The binder covers a helix on a flagellar protein from Exiguobacterium, where exposed leucines and a methionine lie beside charged side chains, and it extends over the neighbouring loops. All structures and binding effects here are computed, and none has been measured.

Target sequence: MDVLNCKTCGKLFVRQSSDLCVDCIRKDHTDFEKVREFLRERRKVRTSPVDVEMTIGVKKENVYRYIKEGRLLISEISQMEIMCESCGKPSRDGTICAECREKLRRDLAQAMLDSSAPSKPRTYRT

Starting binder: SPRFEREYKQLLKEAKKKLTKKQYRLFRKMVLKIAKFVENDDFEALRASKQEILDMLDDILDYGNKTLIKFIKQFIKILRREMKAKRKANQ

In silico complex, binder last:
């Protein structure tokens, strides 16, 4: 059993399965549920992590973290203006914009085809 | 090839340390599916599975962040190198 300082609040606690104490885990779960409900109410309204913080008081850093951890569904963040993690431009397609998704799809498809297709299609890159 | 096997296995080991459980599970599933075909030189099966693999990539990217993108790009690099080497060996 390890005694650690909670990464969020600094309190000493007995580590079980997380680097956060029970109170911070509960707070984080509550904050996450607030964000999820807020985004579901606003599926038709463009919003941002800053807007979430200003409206319901959950820090934008936590909103970004929920997205990065995969806790929010694409349907929940589809109208959110987020910076693409790959290129840095604004995205409405989640954390990876449509252009970056397509480039990765093409790069993977080309890597898979390079040894088994000696002739390259001129107009098809899949 | 033994080099390809070492490289993608090392990549998965590092990904397990840095990705979330959900990200790692999806990434590993795609990597191992591709690696199975490549290690068995089953290029017909790889080509036939292209769309399924790209659909797996789309699922992975739904949980994408900068770290996950880095691992995907590194795997593509490793894969491209191995496939180029196999092409030269068949010439």
């Amino acid at each position: 059993m390890d005694v650690l300082n909670c990464k969020t609040c600094g309190k000493l606690f007995v580590r079980q399965s997380s680097d956060l104490c029970v109170d911070c885990i509960r707070k984080d779960h509550t904050d996450f549920e607030k964000v999820r409900e807020f985004l579901r109410e606003r599926r038709k309204v463009r919003t941002s992590p800053v807007d979430v913080e200003m409206t319901i008081g959950v820090k934008k850093e936590n909103v970004y973290r929920y997205i990065k951890e995969g806790r929010l569904l694409i349907s929940e963040i589809s109208q959110m203006e987020i910076m693409c993690e790959s290129c840095g431009k604004p995205s409405r397609d989640g954390t990876i914009c449509a252009e970056c998704r397509e480039k990765l799809r093409r790069d993977l498809a080309q890597a898979m085809l390079d040894s088994s297709a000696p002739s390259k299609p001129r107009t098809y890159r899949t | 090839s033994p080099r390809f096997e070492r490289e993608y296995k090392q990549l998965l080991k590092e990904a397990k340390k840095k990705l979330t459980k959900k990200q790692y599970r999806l990434f590993r599933k795609m990597v191992l599916k591709i690696a199975k075909f490549v290690e068995n030189d089953d290029f017909e099966a790889l080509r036939a599975s292209k769309q399924e693999i790209l659909d797996m990539l789309d699922d992975i990217l739904d949980y994408g962040n900068k770290t996950l993108i880095k691992f995907i790009k590194q795997f593509i690099k490793i894969l491209r190198r191995e496939m180029k080497a196999k092409r030269k060996a068949n010439q």

The binder's Met30, Ile34, Leu46, Ile53, Leu54, Leu57 and Leu79 meet a hydrophobic strip built around the target's Leu104, Leu108 and Met112. Binder Asp58 and Asp62 pair with target Arg105 and Arg101, respectively. Each step makes substitutions in the running best, initially this starting binder.

Introducing I76R and K84R is predicted to leave binding intact. In helix 4, Arg76 keeps the isoleucine's contact with target Asp107 but loses Leu108, while Arg84 only grazes the target. Neither substitution is kept.

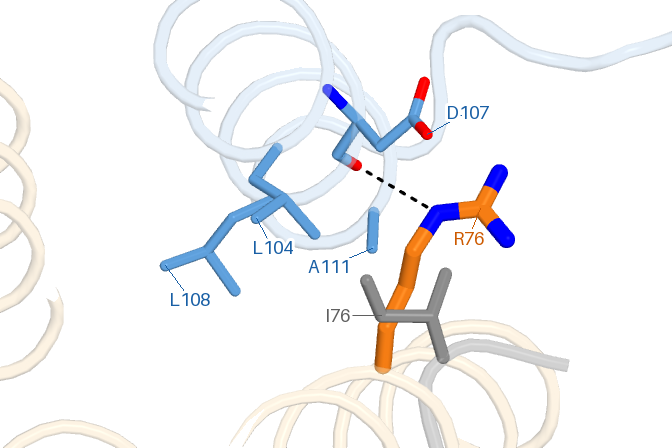
I76R near target Asp107 and Leu108, with the old side chain gray, the new one orange and target residues blue. Each close-up shows one of several predicted models, with close polar atoms joined by dashes; the text follows the consensus of the predictions, so the two can differ.

For L79M and R87S, the model expects binding to hold. Methionine, also nonpolar, covers target Ala111 and Met112 as the leucine does, and position 87 is peripheral with either residue. The running best stands.

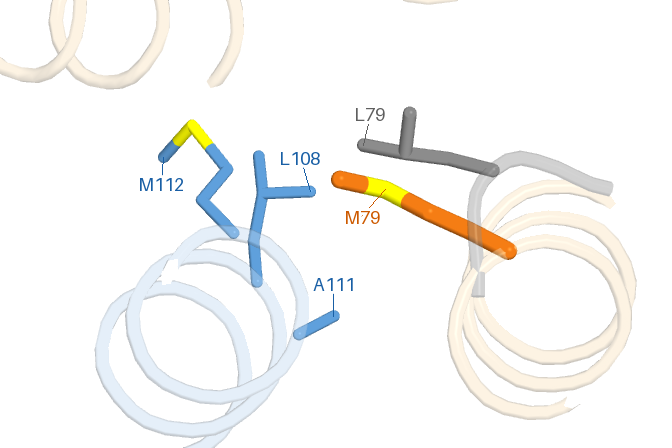
L79M with target Leu108, Ala111 and Met112.

Relative to the running best, L61Y, N65M and R80I seem, in the model, to disfavor complex formation. Tyr61 loses the leucine's contact with target Leu104, and the binder's Asp58 and Asp62 lose polar bonds to target Arg101, perhaps because the ring crowds this site. Ile80 also gives up a hydrogen bond to the target's Asp107 backbone, while Met65 makes little contact. All are dropped, with no single cause isolated.

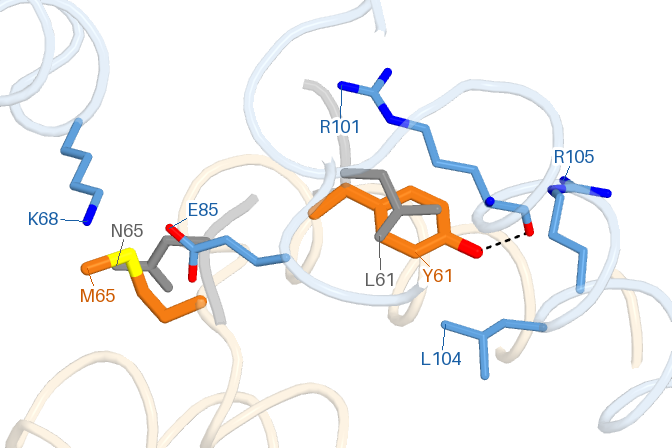
L61Y and N65M with target Lys68, Glu85, Arg101, Leu104 and Arg105.

Introducing F43H and G64H is predicted to lower binding, and both are discarded. In the loop between helices 3 and 4, Gly64 makes a backbone hydrogen bond to target Thr95, whereas His64 merely leans on that residue. A bulky ring may fit this turn poorly. Position 43 has no steady target contact, though it could affect the binder's fold.

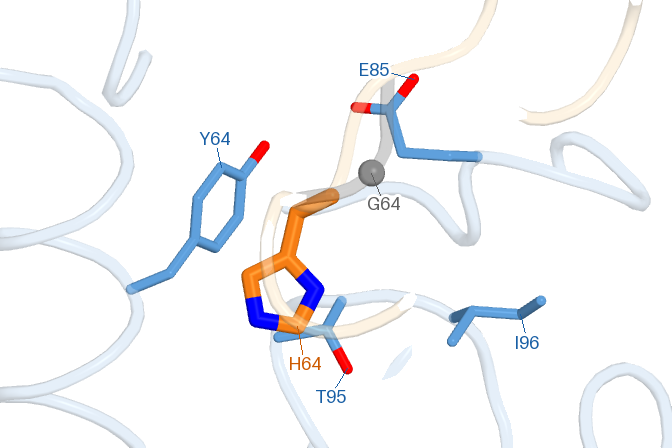
G64H near target Thr95 and Ile96, with the old binder overlaid on the new pose.

For T20S, Q51N and Y63N, the model expects binding to hold, and the running best stays. These positions have at most glancing contacts, Gln51 with target Arg105 and Tyr63 with target Lys68, so smaller polar residues probably have little to lose in this pose.

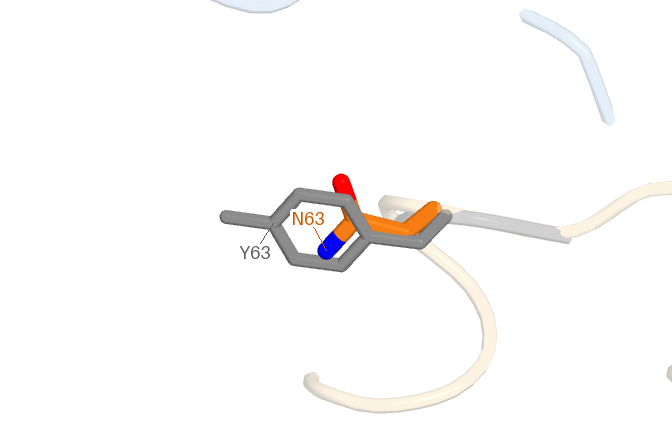
Y63N with the old binder overlaid on the new pose and no target residue near enough to draw.

K50L with I76T seems to leave predicted complex formation unaffected. In helix 3, Leu50 extends the lysine's contact with target Leu113 to Ala109 and Met112, but the shorter Thr76 no longer reaches target Leu108. Gain and loss may cancel, and neither substitution is retained.

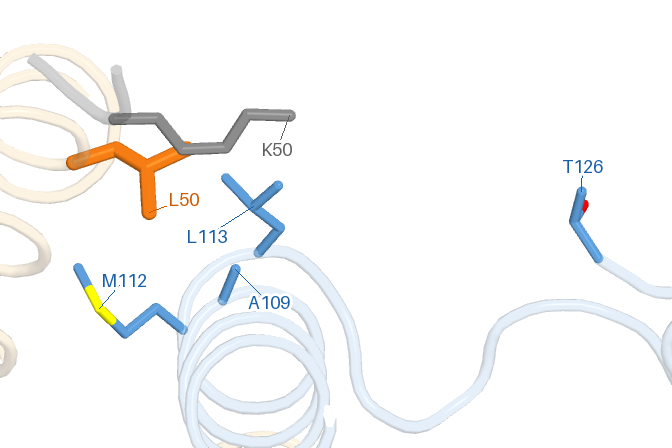
K50L with target Ala109, Met112 and Leu113.

Introducing I34V, R47E and I69L should, by prediction, leave binding intact. Val34 falls short of target Met112, Glu47 trades target Leu113 for a hydrogen bond to Ser116, and Leu69 adds target Glu85 and Ser86 to its contact with Ile96. The exchange is not carried forward.

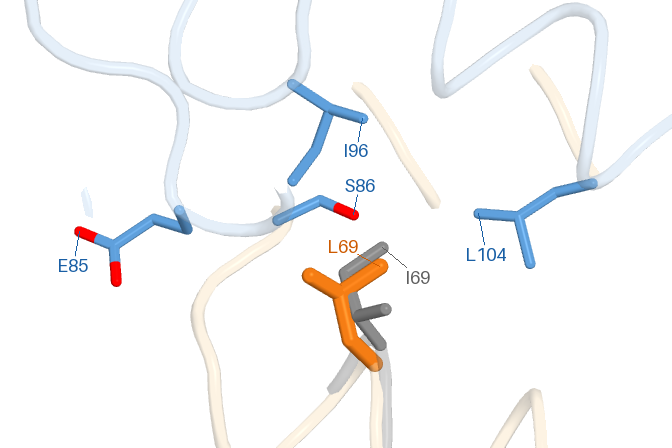
I69L with target Glu85, Ser86 and Ile96.

For R47K alone, the model expects binding to hold. Both long, positive side chains rest against target Leu113, so arginine's guanidinium group appears dispensable. The running best is unchanged.

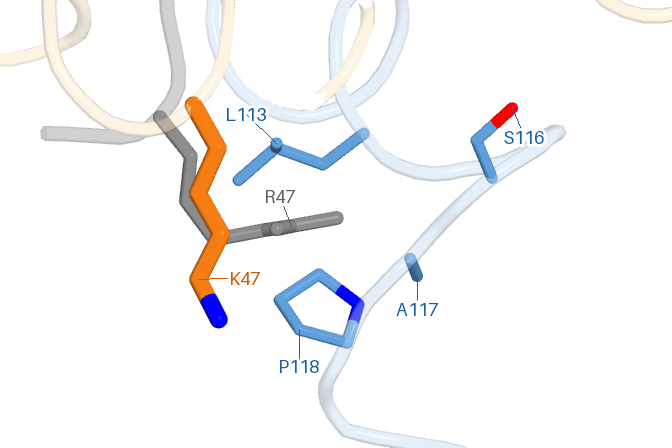
R47K near target Leu113 and Ser116.

L79M alone seems to leave modelled complex formation unaffected and is set aside. Contacts with target Ala111 and Met112 persist, while binder Leu54 gains Met112 and binder Ile34 loses it. This patch apparently accepts either nonpolar shape.

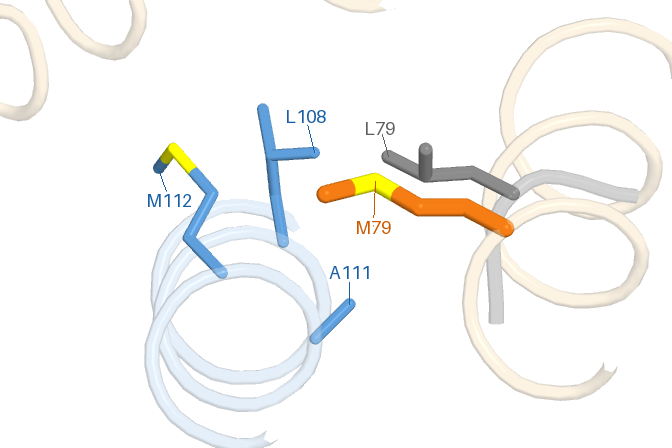
L79M beside target Leu108, Ala111 and Met112.

Introducing D62N, I72Y and M83T is predicted to leave binding intact. Asn62 replaces the salt bridge to target Arg101 with a hydrogen bond. Tyr72 and Thr83 bond to the target backbone at Leu104 and Ala111, but binder Leu57 and Lys73 lose their contact with Leu104, possibly offsetting those gains. None is kept.

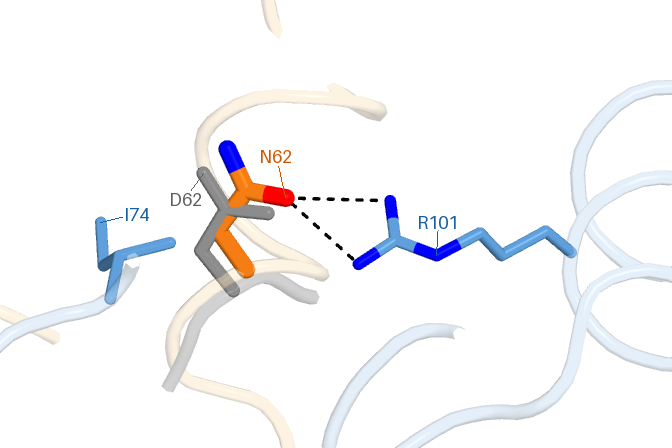
D62N with target Ile74 and Arg101.

For K36S, R47K and N65D, the model expects binding to rise, and all three enter the running best. Where Asn65 only brushes the target, Asp65 forms a salt bridge with target Lys68, which binder Tyr63 now also contacts. This charge pairing is the likeliest explanation, since position 36 has no steady contact and R47K alone is neutral, but N65D is not tested by itself.

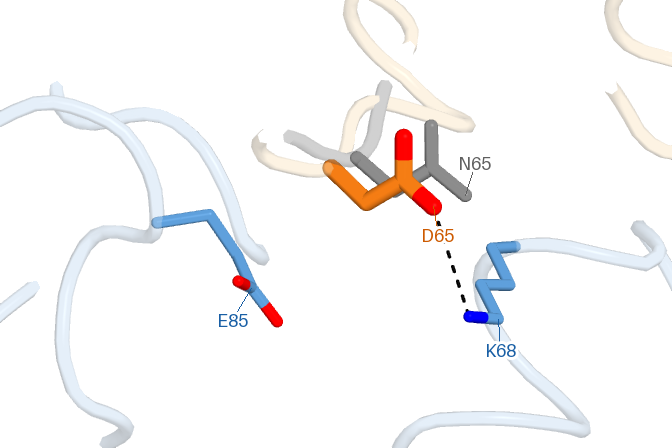
N65D with target Lys68 and Glu85.

Relative to the new running best, L79F and R80L seem to leave predicted complex formation unaffected. Phe79 reaches target Leu108 as well as Ala111 and Met112, while Leu80 keeps Ala111 but loses the arginine's hydrogen bond to the target's Asp107 backbone. The extra hydrophobic contact brings no net benefit, and both are left behind.

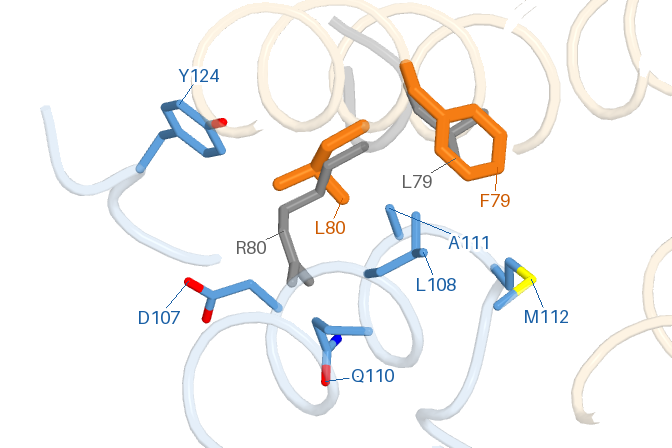
L79F and R80L near target Asp107, Leu108, Ala111 and Met112.

Introducing K47E and D58S is expected to leave binding intact. Ser58 keeps the backbone hydrogen bond to target Arg101 and meets target Arg105 with a hydrogen bond instead of a salt bridge, suggesting that a neutral polar group can serve. Glu47 hardly reaches the target. Neither is adopted.

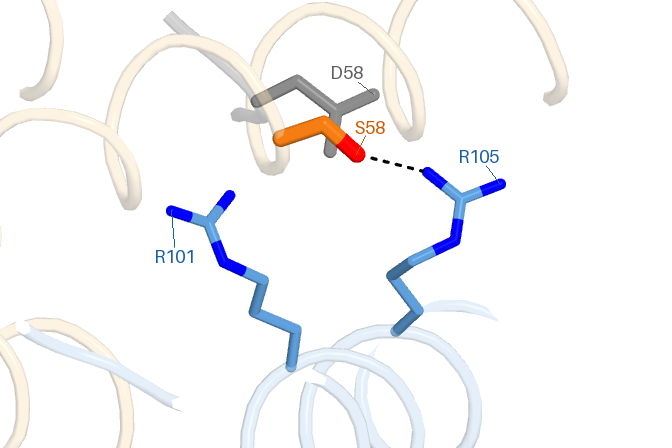
D58S with target Arg101 and Arg105.

For K22A and D65Y, the model expects binding to fall, so both are rejected. Tyr65 still lies against target Lys68 but cannot form the salt bridge, which supports a role for negative charge here. Ala22 also loses the lysine's faint contact with target Glu69, so the cost may be shared.

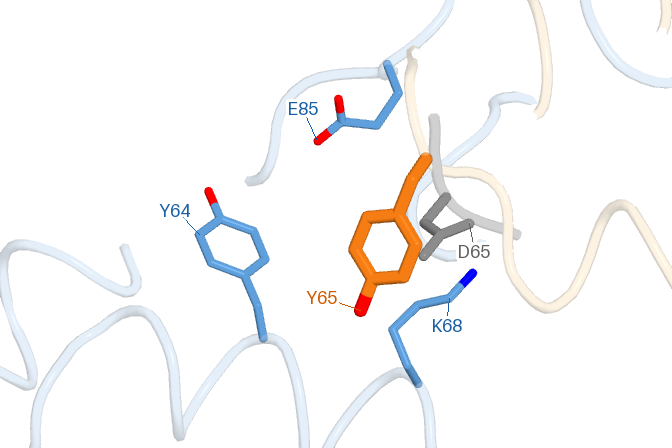
D65Y with target Tyr64, Lys68 and Glu85.

G64A seems to leave computed complex formation unaffected. Unlike histidine, alanine preserves the backbone hydrogen bond to target Thr95, and its methyl group touches target Ile96. Binder Leu61, however, loses its backbone bond to target Arg101. The running best keeps glycine.

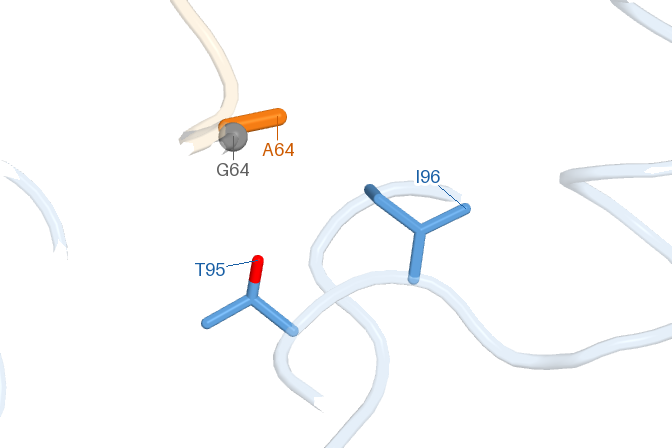
G64A with target Thr95 and Ile96.

Introducing G64A together with I76R is predicted to raise binding, and both join the running best. Ala64 behaves as before, while Arg76 exchanges contact with target Leu108 for a salt bridge to Asp107. Since G64A alone is neutral, the arginine makes the difference on this background. It forms no such bridge in the first step, so its benefit probably depends on the substitutions around it.

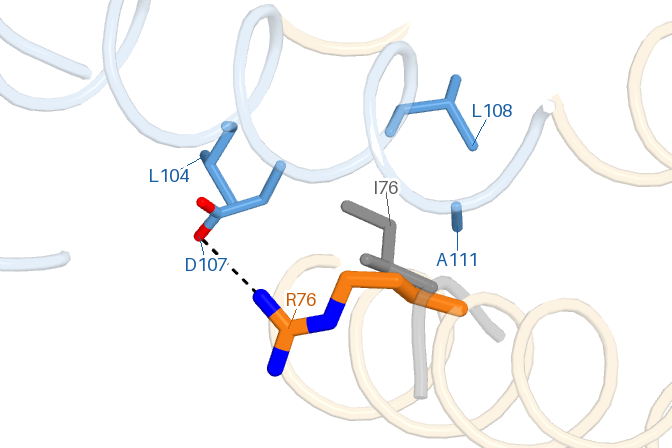
I76R with target Leu104, Asp107, Leu108 and Ala111.

For K50R and D58E, the model expects binding to hold. Both preserve charge: Glu58 bridges target Arg101 and Arg105 as the aspartate now does, though without its backbone hydrogen bond, and position 50 still only skims target Ala109 and Met112. Neither is carried forward.

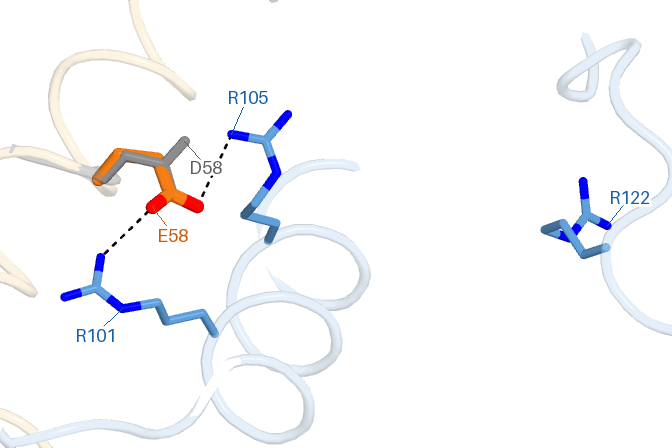
D58E with target Arg101 and Arg105.

Relative to the running best, K22F seems, in the model, to favor complex formation, and it is kept. In helix 2, the lysine contacts target Glu69, while the phenylalanine covers Gly70 too, plausibly because a flat ring fits over exposed backbone. The effects spread further: binder Tyr63 gains target Ile77, binder Leu61 bonds through its backbone to target Thr95, and binder Arg76 swaps its salt bridge for a hydrogen bond to the target's Asp107 backbone.

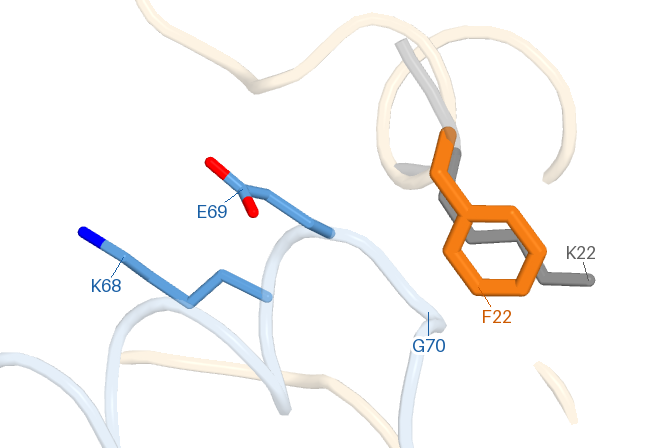
K22F with target Lys68, Glu69 and Gly70.

The best design overall carries K22F, K36S, R47K, G64A, N65D and I76R. Its predicted binding is far better than that of the start, and its modelled interface is confident.

Final binder: SPRFEREYKQLLKEAKKKLTKFQYRLFRKMVLKIASFVENDDFEALKASKQEILDMLDDILDYADKTLIKFIKQFRKILRREMKAKRKANQ

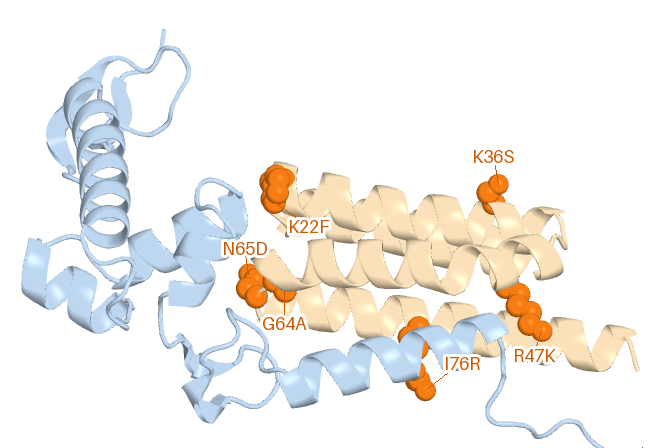
The final complex, with the target pale blue, the binder pale orange and side chains that differ from the start as orange spheres.

For this target, the predictions favor a nonpolar face over Leu104, Leu108 and Met112, supplied by binder positions 30, 34, 46, 53, 54, 57, 61 and 79, with no clear reward for a larger residue at 79. Beside it, binder positions 58 and 62 suit acidic or neutral hydrogen-bonding groups facing target Arg101 and Arg105. The predicted gains come around the edges: an aromatic ring at binder 22 over target Glu69 and Gly70, probably an acid at binder 65 facing target Lys68, and arginine at binder 76 against target Asp107, accompanied by alanine at 64 near target Thr95 and Ile96. Bulky replacements at binder 61, 64 and 65 are best avoided, although that evidence comes entirely from steps that combine several substitutions.